Q: The target is an SRPBCC family protein from bacteria.

Target sequence: MSRVIVKSSVFPAGVEAVWEKLQNLSSLQYVAAPFAAFEPADGRNDLIWSCGEIFRFRLRLFGLLSFGVHTIRIVTFDRETLTIYSNEGNPHVPVWNHRISLKPLGSNHTQYKDEVEIDAGWKTAFVCLWAKLFYAHRQRKWKKLLK

Starting nanobody: QVQLVESGGGLVQAGDSLRLSCAASGRTLNYNLEGWFRQALGKEREFVAVIFTIDGSIYYTDSVKGRFTISRDNAKNTVYLQMNSLKPEDTAVYYCARELARPRFSPGPRVDLDYWGQGTQVTVSS

The two are predicted to dock like this:
Amino acid sequence: MSRVIVKSSVFPAGVEAVWEKLQNLSSLQYVAAPFAAFEPADGRNDLIWSCGEIFRFRLRLFGLLSFGVHTIRIVTFDRETLTIYSNEGNPHVPVWNHRISLKPLGSNHTQYKDEVEIDAGWKTAFVCLWAKLFYAHRQRKWKKLLK
Amino acid sequence: QVQLVESGGGLVQAGDSLRLSCAASGRTLNYNLEGWFRQALGKEREFVAVIFTIDGSIYYTDSVKGRFTISRDNAKNTVYLQMNSLKPEDTAVYYCARELARPRFSPGPRVDLDYWGQGTQVTVSS
Repeated sequence: MSRVIVKSSVFPAGVEAVWEKLQNLSSLQYVAAPFAAFEPADGRNDLIWSCGEIFRFRLRLFGLLSFGVHTIRIVTFDRETLTIYSNEGNPHVPVWNHRISLKPLGSNHTQYKDEVEIDAGWKTAFVCLWAKLFYAHRQRKWKKLLK
Repeated sequence: QVQLVESGGGLVQAGDSLRLSCAASGRTLNYNLEGWFRQALGKEREFVAVIFTIDGSIYYTDSVKGRFTISRDNAKNTVYLQMNSLKPEDTAVYYCARELARPRFSPGPRVDLDYWGQGTQVTVSS
């Protein structure tokens, strides 16, 4: 049985600036640290996200716990709707579907929303609790990145 | 249908306080975001203060931090903006707005907010 978590923030940058940074792997790595480290499994360190591609990362939590290979398949990366949707997973969390949505709140502020569907079988409730903390952390890091 | 109605605007002097209210009429709906925006003459509409309903987190634009306070009264379905230490640069039409809480992973959300009030003028003279 899957569960969905939602986290929203107001970022101190216009939607164009936020969208530009969302295209880079370095942004993911910055905002995920130190909760999670994403190391490209194929050694690509400066990749740009693109729709229809599958990306594989060695995933480590807090520098200690290896979670194996985390797969991210980009399903939607649409500038017109300001939406990114990915199907993700790893051996411990087989279902990790993630939607990022932006709305402008004027020229210098953006509403940023993470919606995440998680299914980890009997572990789902525990993973969702961790994910709430993780995405809150990610959004705080985003606000620092965009200053 | 939901209608948002602002009240409490007016003409005041610098240093004064005003309290804006935004009452919602019609069906009770679940919201994701409720907030205040303003548009000064010749400028784009800008965010002033918002509340995210799921966790109660509150955000203010930098120029109003420490002077403005957003709050809501769930029983009255009303959102307030307390504006203290008003300055001439706060002069604008103030709008309340709300965004619906959508079902999980619903088809592409619109880029604008779902409901807007008609606006109330706040004028701060020096």

All structures and outcomes here are computed predictions, not laboratory measurements.

Suppose Leu33→Tyr + Tyr59→Arg + Pro109→Tyr, numbered sequentially along the chain, are present in the binder. Is it predicted to bind more poorly?

A: Yes, far more poorly, so the starting design remains the parent sequence. Tyr59 in CDR2 normally hydrogen-bonds to target Ser9 and Lys143 and rests against Ser9 and Val10, while Leu33 in CDR1 and Pro109 in CDR3 only graze the target. The variant has no reliable pose. Arginine may be repelled by target Lys143, but any of the three mutations could be responsible.

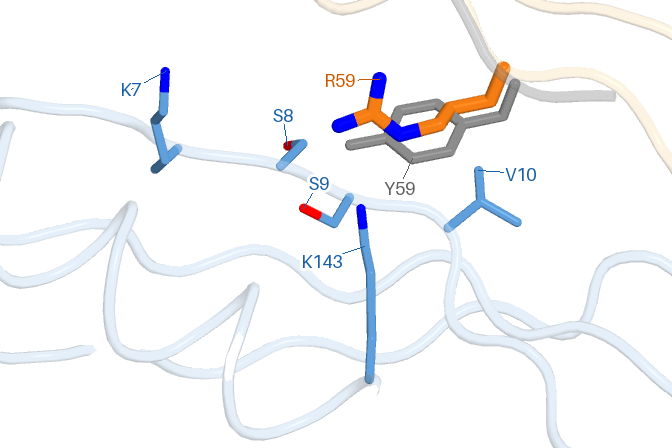
Tyr59→Arg near target Ser9, Val10 and Lys143, with the old side chain gray, the new one orange and target residues blue. Only one of the repeated predictions is pictured each time, with dashes for its possible hydrogen bonds; the description keeps to bonds found in a majority of the models.

Q: Characterise the binding outcome of Leu33→Ile + Gly108→Ser + Val111→Thr.

A: Predicted binding is severely impaired. Ile33 packs against target Gln111. In CDR3, Ser108 gains contact with target Thr81 and a hydrogen bond to Thr83, while Thr111, like valine, only skims the surface. However, binder Asn32 and Glu99 both lose hydrogen bonds to target Gln111, which may outweigh those gains.

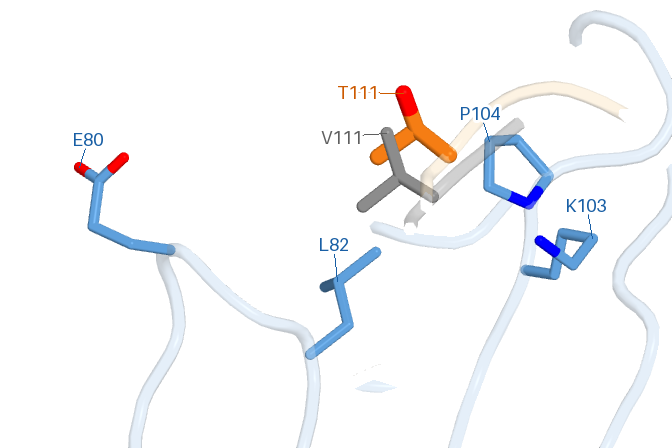
Val111→Thr beside target Leu82, Lys103 and Pro104.

Q: Is the binder improved by Asp55→Val + Tyr59→Gln + Arg110→Asn?

A: It appears not; modelled binding worsens sharply, and the binder cannot be placed with confidence. Valine cannot keep the salt bridge from Asp55 in CDR2 to target Lys7. That is a plausible cause, though Tyr59's contacts and Arg110's backbone hydrogen bond to target Lys103 are also at stake.

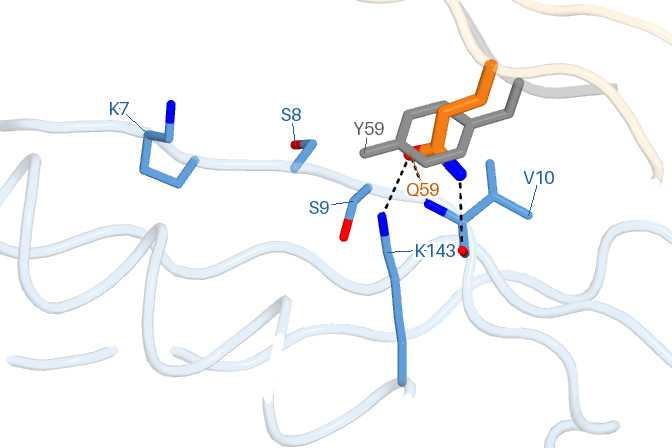
Tyr59→Gln beside target Lys7, Ser9, Val10 and Lys143.

Q: Suppose Gly108→Ala is present. Is weaker binding expected?

A: No, stronger binding is predicted, and the mutation joins the parent sequence. Glycine brushes target Arg99, whereas alanine makes no lasting contact. Elsewhere, binder Asn32 switches its hydrogen bond from target Gln111 to Ser8, binder Ile54 settles against target Val6, and binder Arg104 and Phe105 leave target Val4. The benefit seems indirect, perhaps from the methyl group reshaping CDR3.

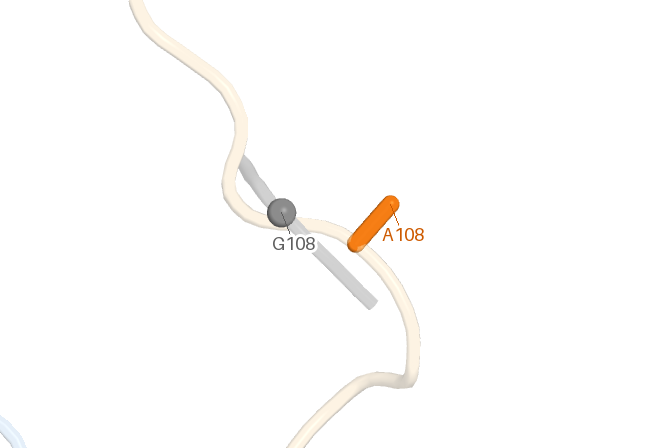
Gly108→Ala, with no target residue close enough to show.

Q: What is the binding outcome of Asn32→Gly + Leu33→Met + Phe52→Tyr?

A: Predicted binding is about unchanged, so the parent sequence stays. Gly32 gives up the hydrogen bond to target Ser8, Met33 sits more loosely on target Gln111, and binder Ile54 leaves target Val6. In CDR2, Tyr52 keeps the ring's packing and adds a hydrogen bond to target Gln111, possibly compensating.

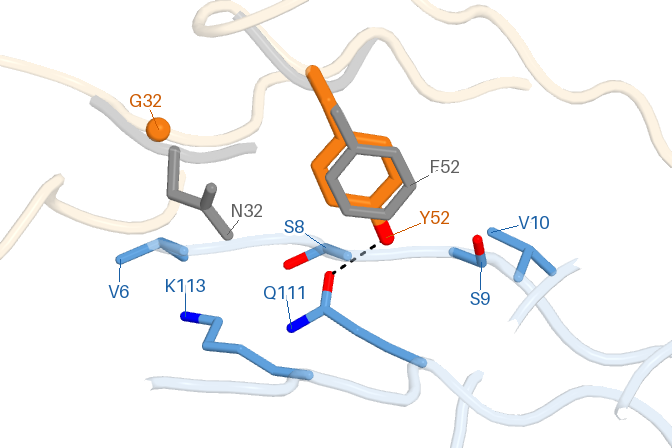
Phe52→Tyr and Asn32→Gly near target Ser8, Ser9, Val10 and Gln111.

Q: Does Ala101→Leu + Pro107→Ser + Pro109→Ser improve the binder?

A: It appears so in the predictions, and all three CDR3 mutations carry forward. Ala101 and Pro107 have no stable contacts, but Leu101 reaches the hydrophobic target Val6 and Ser107 makes a backbone hydrogen bond to target Thr76. Ser109 trades packing against target Thr83 for a backbone hydrogen bond. Replacing proline frees a backbone amide, which may help, but this round cannot apportion the credit.

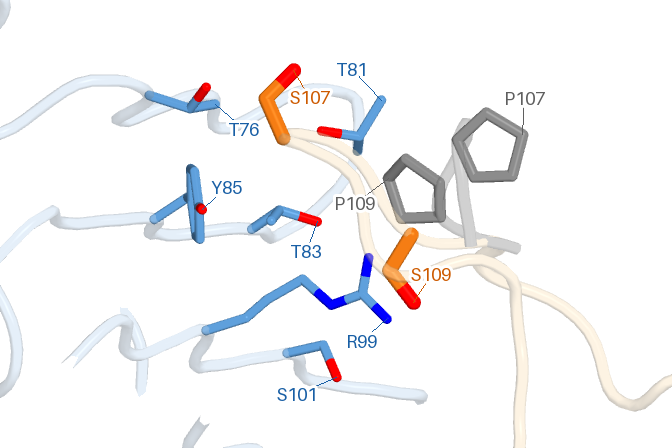
Pro109→Ser and Pro107→Ser near target Thr76, Thr83 and Tyr85.

Q: Suppose the binder carries Asn32→Glu + Tyr59→Asp + Pro103→Tyr. Does it become poorer?

A: No, it is predicted to be about as good, and the parent sequence stands. Glu32 and Asp59 form salt bridges with target Lys113 and Lys143, respectively, while Tyr103 loses proline's faint contact with target Glu115. Among other shifts, binder Phe47 loses its hold on target Leu105, and binder Glu99 its hydrogen bond to target Gln111. Gains and losses may cancel.

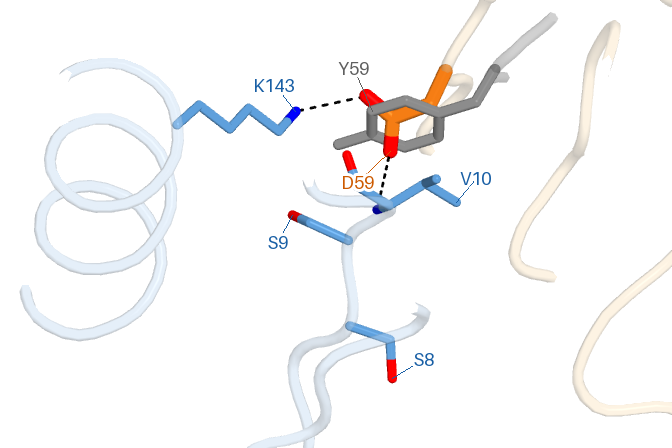
Tyr59→Asp beside target Ser9, Val10 and Lys143.

Q: Characterise the effect of Thr53→Leu.

A: Computed binding is essentially unchanged, and the mutation is not kept. Neither side chain at this CDR2 position engages the target consistently, which probably explains the indifference.

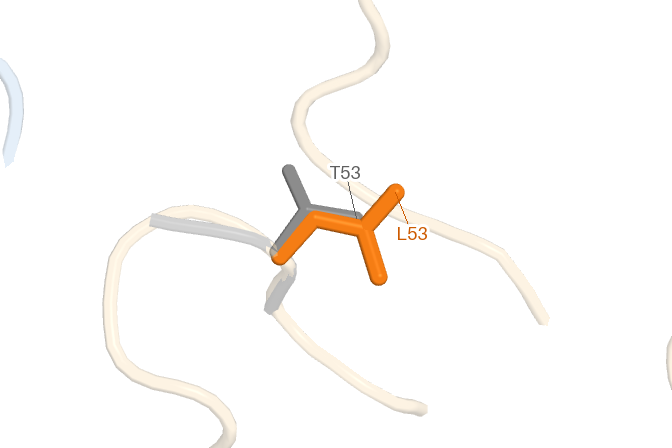
Thr53→Leu, with no target residue near enough to draw.

Q: Is the binder improved by Ile54→Trp + Glu99→Leu + Ser106→Trp?

A: It appears not; predicted binding is much worse, with no dependable pose. Glu99 in CDR3 normally pairs with target Lys103 and Lys113, salt bridges that leucine cannot make. Bulky tryptophans might also disrupt Ile54's fit against target Val6 and Ser106's backbone hydrogen bond to target Arg99. These effects cannot be separated.

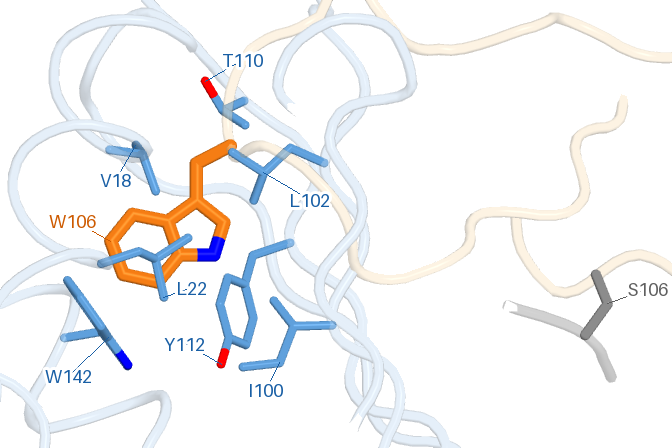
Ser106→Trp, with the variant laid onto the earlier design's pose, near target Ile100, Leu102, Tyr112 and Trp142.

Q: Suppose Glu34→Met + Ile54→Val + Val111→Arg are present. Is the binder poorer?

A: No, it is predicted to be better, and it becomes the parent sequence. Arg111 lies against target Leu82, whereas valine contacts target Thr81 and Pro104. The shorter Val54 only grazes target Val6, and position 34 in CDR1 has no persistent contact before or after. These contacts do not clearly explain the gain.

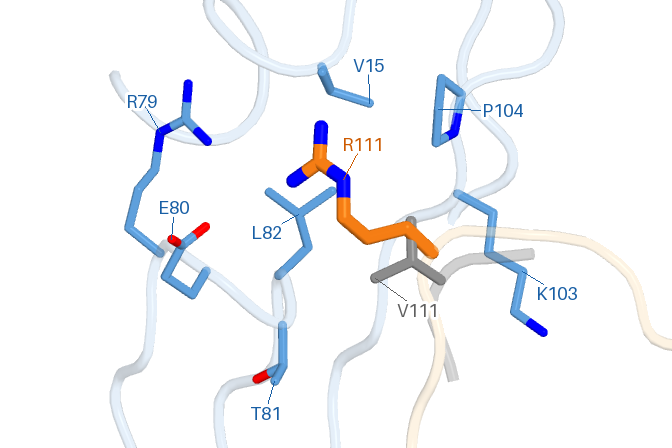
Val111→Arg near target Glu80, Thr81, Leu82 and Pro104.

Q: How does binding fare with Leu33→Phe + Asp55→Asn + Tyr59→Arg?

A: It is predicted to be greatly impaired, and no trustworthy pose emerges. Phe33 adds bulk where leucine meets target Gln111, Asn55 removes the charge paired with target Lys7, and Arg59 brings positive charge toward target Lys143. A more positive CDR2 plausibly suits these lysines badly.

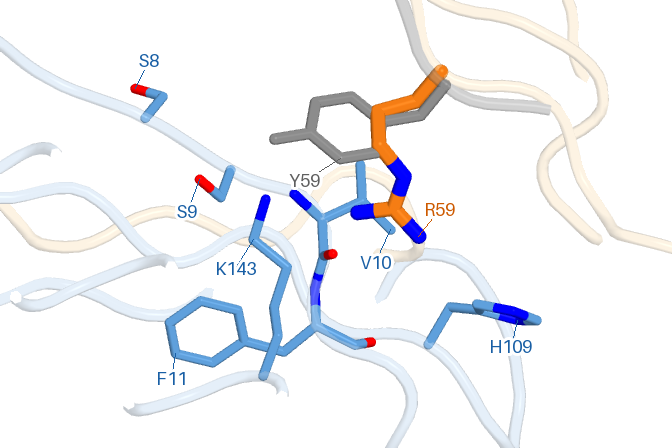
Tyr59→Arg, with the variant laid onto the earlier design's pose, near target Ser9, Val10 and Lys143.

Q: Is Val50→Ile an improvement?

A: It appears not; modelled binding hardly changes, so valine stays. At this CDR2 position, valine brushes target Val10 and the larger isoleucine packs against target Leu105, with no evident benefit.

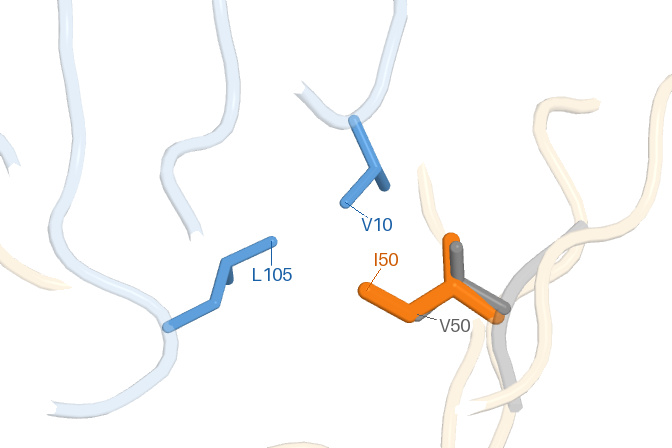
Val50→Ile beside target Val10 and Leu105.

Q: Suppose Ser106→Gln is present. Does binding suffer?

A: No, it is expected to be much the same, and serine stays. The hydrogen bond to target Arg99 uses the binder's backbone, so glutamine preserves it. Binder Arg110 gains a backbone hydrogen bond to target Lys103, to little effect.

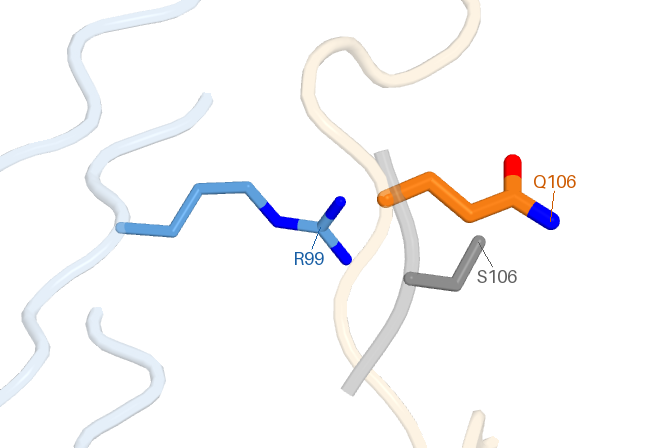
Ser106→Gln beside target Arg99.

Q: Characterise the outcome of Val54→Ala + Phe105→His + Ser109→Arg.

A: Predicted binding is about unchanged, and the parent sequence is retained. Phe105 in CDR3 covers a broad target patch including Val4, Tyr85, Arg99 and Glu115, yet His105 holds none of it. Ala54 still skims target Val6, and Arg109 loses serine's light contacts. The contacts do not explain why losing so much packing is tolerated.

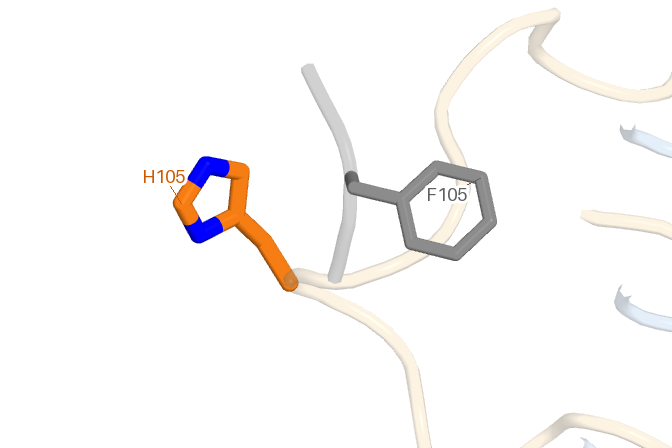
Phe105→His, with the old binder laid onto the new pose and no target residue close enough to show.

Q: Is the binder improved by Val50→Pro + Phe52→Tyr + Arg111→Phe?

A: It appears not; computed binding falls steeply, and the pose is uncertain. Proline may distort the strand where Val50 approaches target Val10, and Phe111 replaces the arginine resting on target Leu82. Tyr52, tolerated in an earlier round, seems a less likely cause.

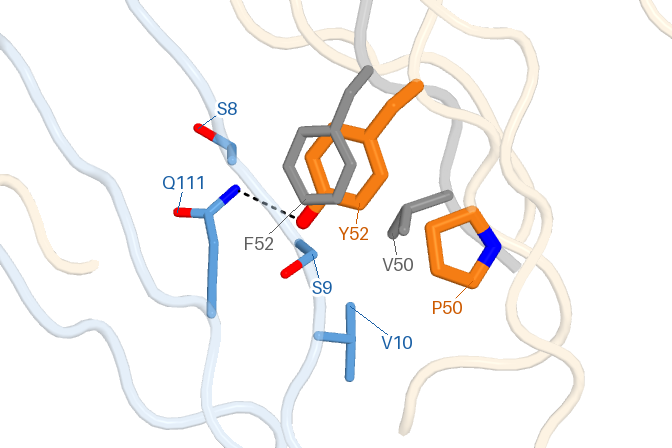
Phe52→Tyr and Val50→Pro near target Ser8, Ser9, Val10 and Gln111.

Q: Suppose Tyr59→Ala is present. Is the binder poorer?

A: No, it is predicted to be about as good, though tyrosine stays. Alanine keeps contact with target Val10 but loses the hydrogen bonds to Ser9 and Lys143. Those bonds therefore look dispensable, suggesting that the earlier setbacks involving this position stem from the incoming residue or the accompanying mutations.

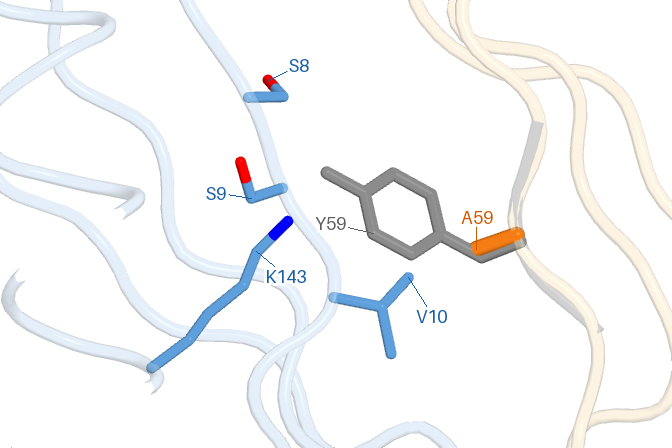
Tyr59→Ala beside target Ser9, Val10 and Lys143.

Q: What is the outcome of Phe52→Tyr alone?

A: Modelled binding is essentially unchanged, so phenylalanine stays. Both rings cover target Ser8, Ser9, Val10 and Gln111. Tyrosine adds a hydrogen bond to Gln111, perhaps offset by packing lost at binder Leu33, Glu99 and Phe105.

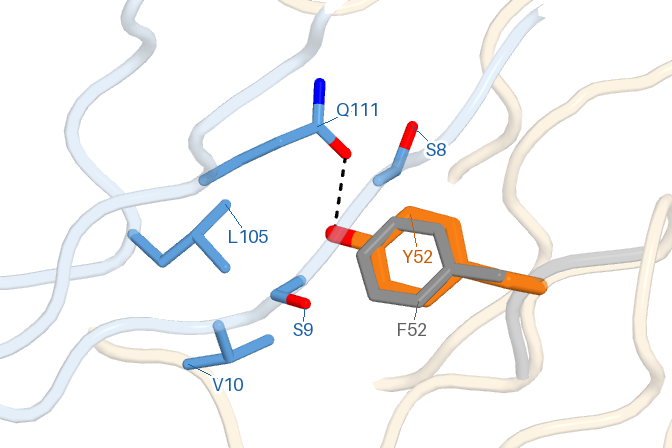
Phe52→Tyr beside target Ser8, Ser9, Val10 and Gln111.

Q: Does Phe52→Leu + Pro103→Asn + Ser107→Met improve the binder?

A: It appears not; predicted binding worsens. Leu52 keeps target Ser8 and Ser9 but misses Val10 and Gln111. Binder Phe47 also loses target Val10, and binder Tyr59 its hydrogen bond to target Ser9. Asn103, like proline, only brushes target Val4, while Met107 gains packing against target Tyr85. Losing the ring is the likeliest cause, though it is not isolated.

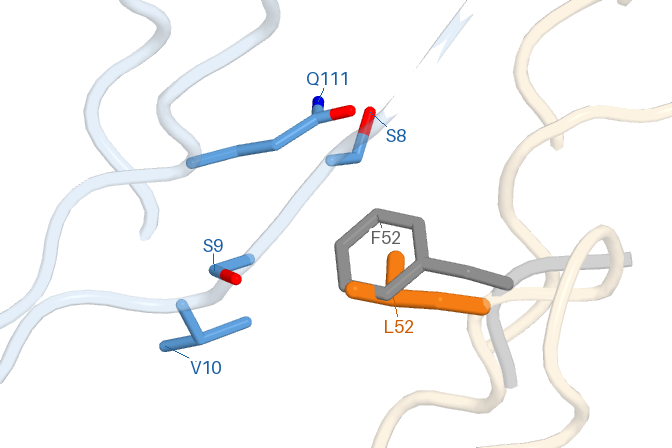
Phe52→Leu beside target Ser8, Ser9, Val10 and Gln111.

Q: Which design is best overall?

A: The one carrying Glu34→Met + Ile54→Val + Ala101→Leu + Pro107→Ser + Gly108→Ala + Pro109→Ser + Val111→Arg. It is predicted to bind far better than the start, with a confidently modelled interface.

Its sequence: QVQLVESGGGLVQAGDSLRLSCAASGRTLNYNLMGWFRQALGKEREFVAVIFTVDGSIYYTDSVKGRFTISRDNAKNTVYLQMNSLKPEDTAVYYCARELLRPRFSSASRRDLDYWGQGTQVTVSS

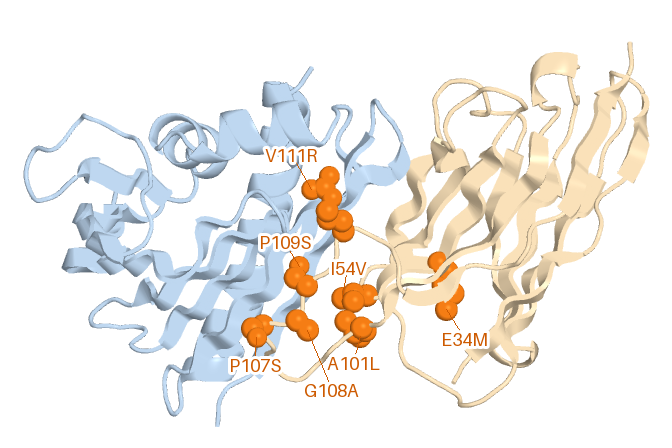
The whole final complex, with the target pale blue, the binder pale orange and side chains that differ from the start as orange spheres.

Q: What does this target want from a binder?

A: The predictions favor an aromatic ring at binder position 52, either phenylalanine or tyrosine, over target Ser8 to Val10 and Gln111. Framework Phe37 and Phe47, never mutated here, cover target Leu105. Acidic residues appear to suit the target's lysines, with binder Asp55 facing Lys7 and binder Glu99 facing Lys103 and Lys113, though neither is mutated alone.

In CDR3, the predictions favor Ala108, the only gain traced to a single mutation. Leu101, Ser107 and Ser109 help as a group, as does Arg111 together with Met34 and Val54. Binder Tyr59 and Phe105 make extensive contacts, yet each can be replaced without a clear predicted cost.

The changes to avoid, all inferred from combined mutations, are neutralising Asp55 or Glu99, placing arginine at 59, putting proline at 50 and removing the ring at 52.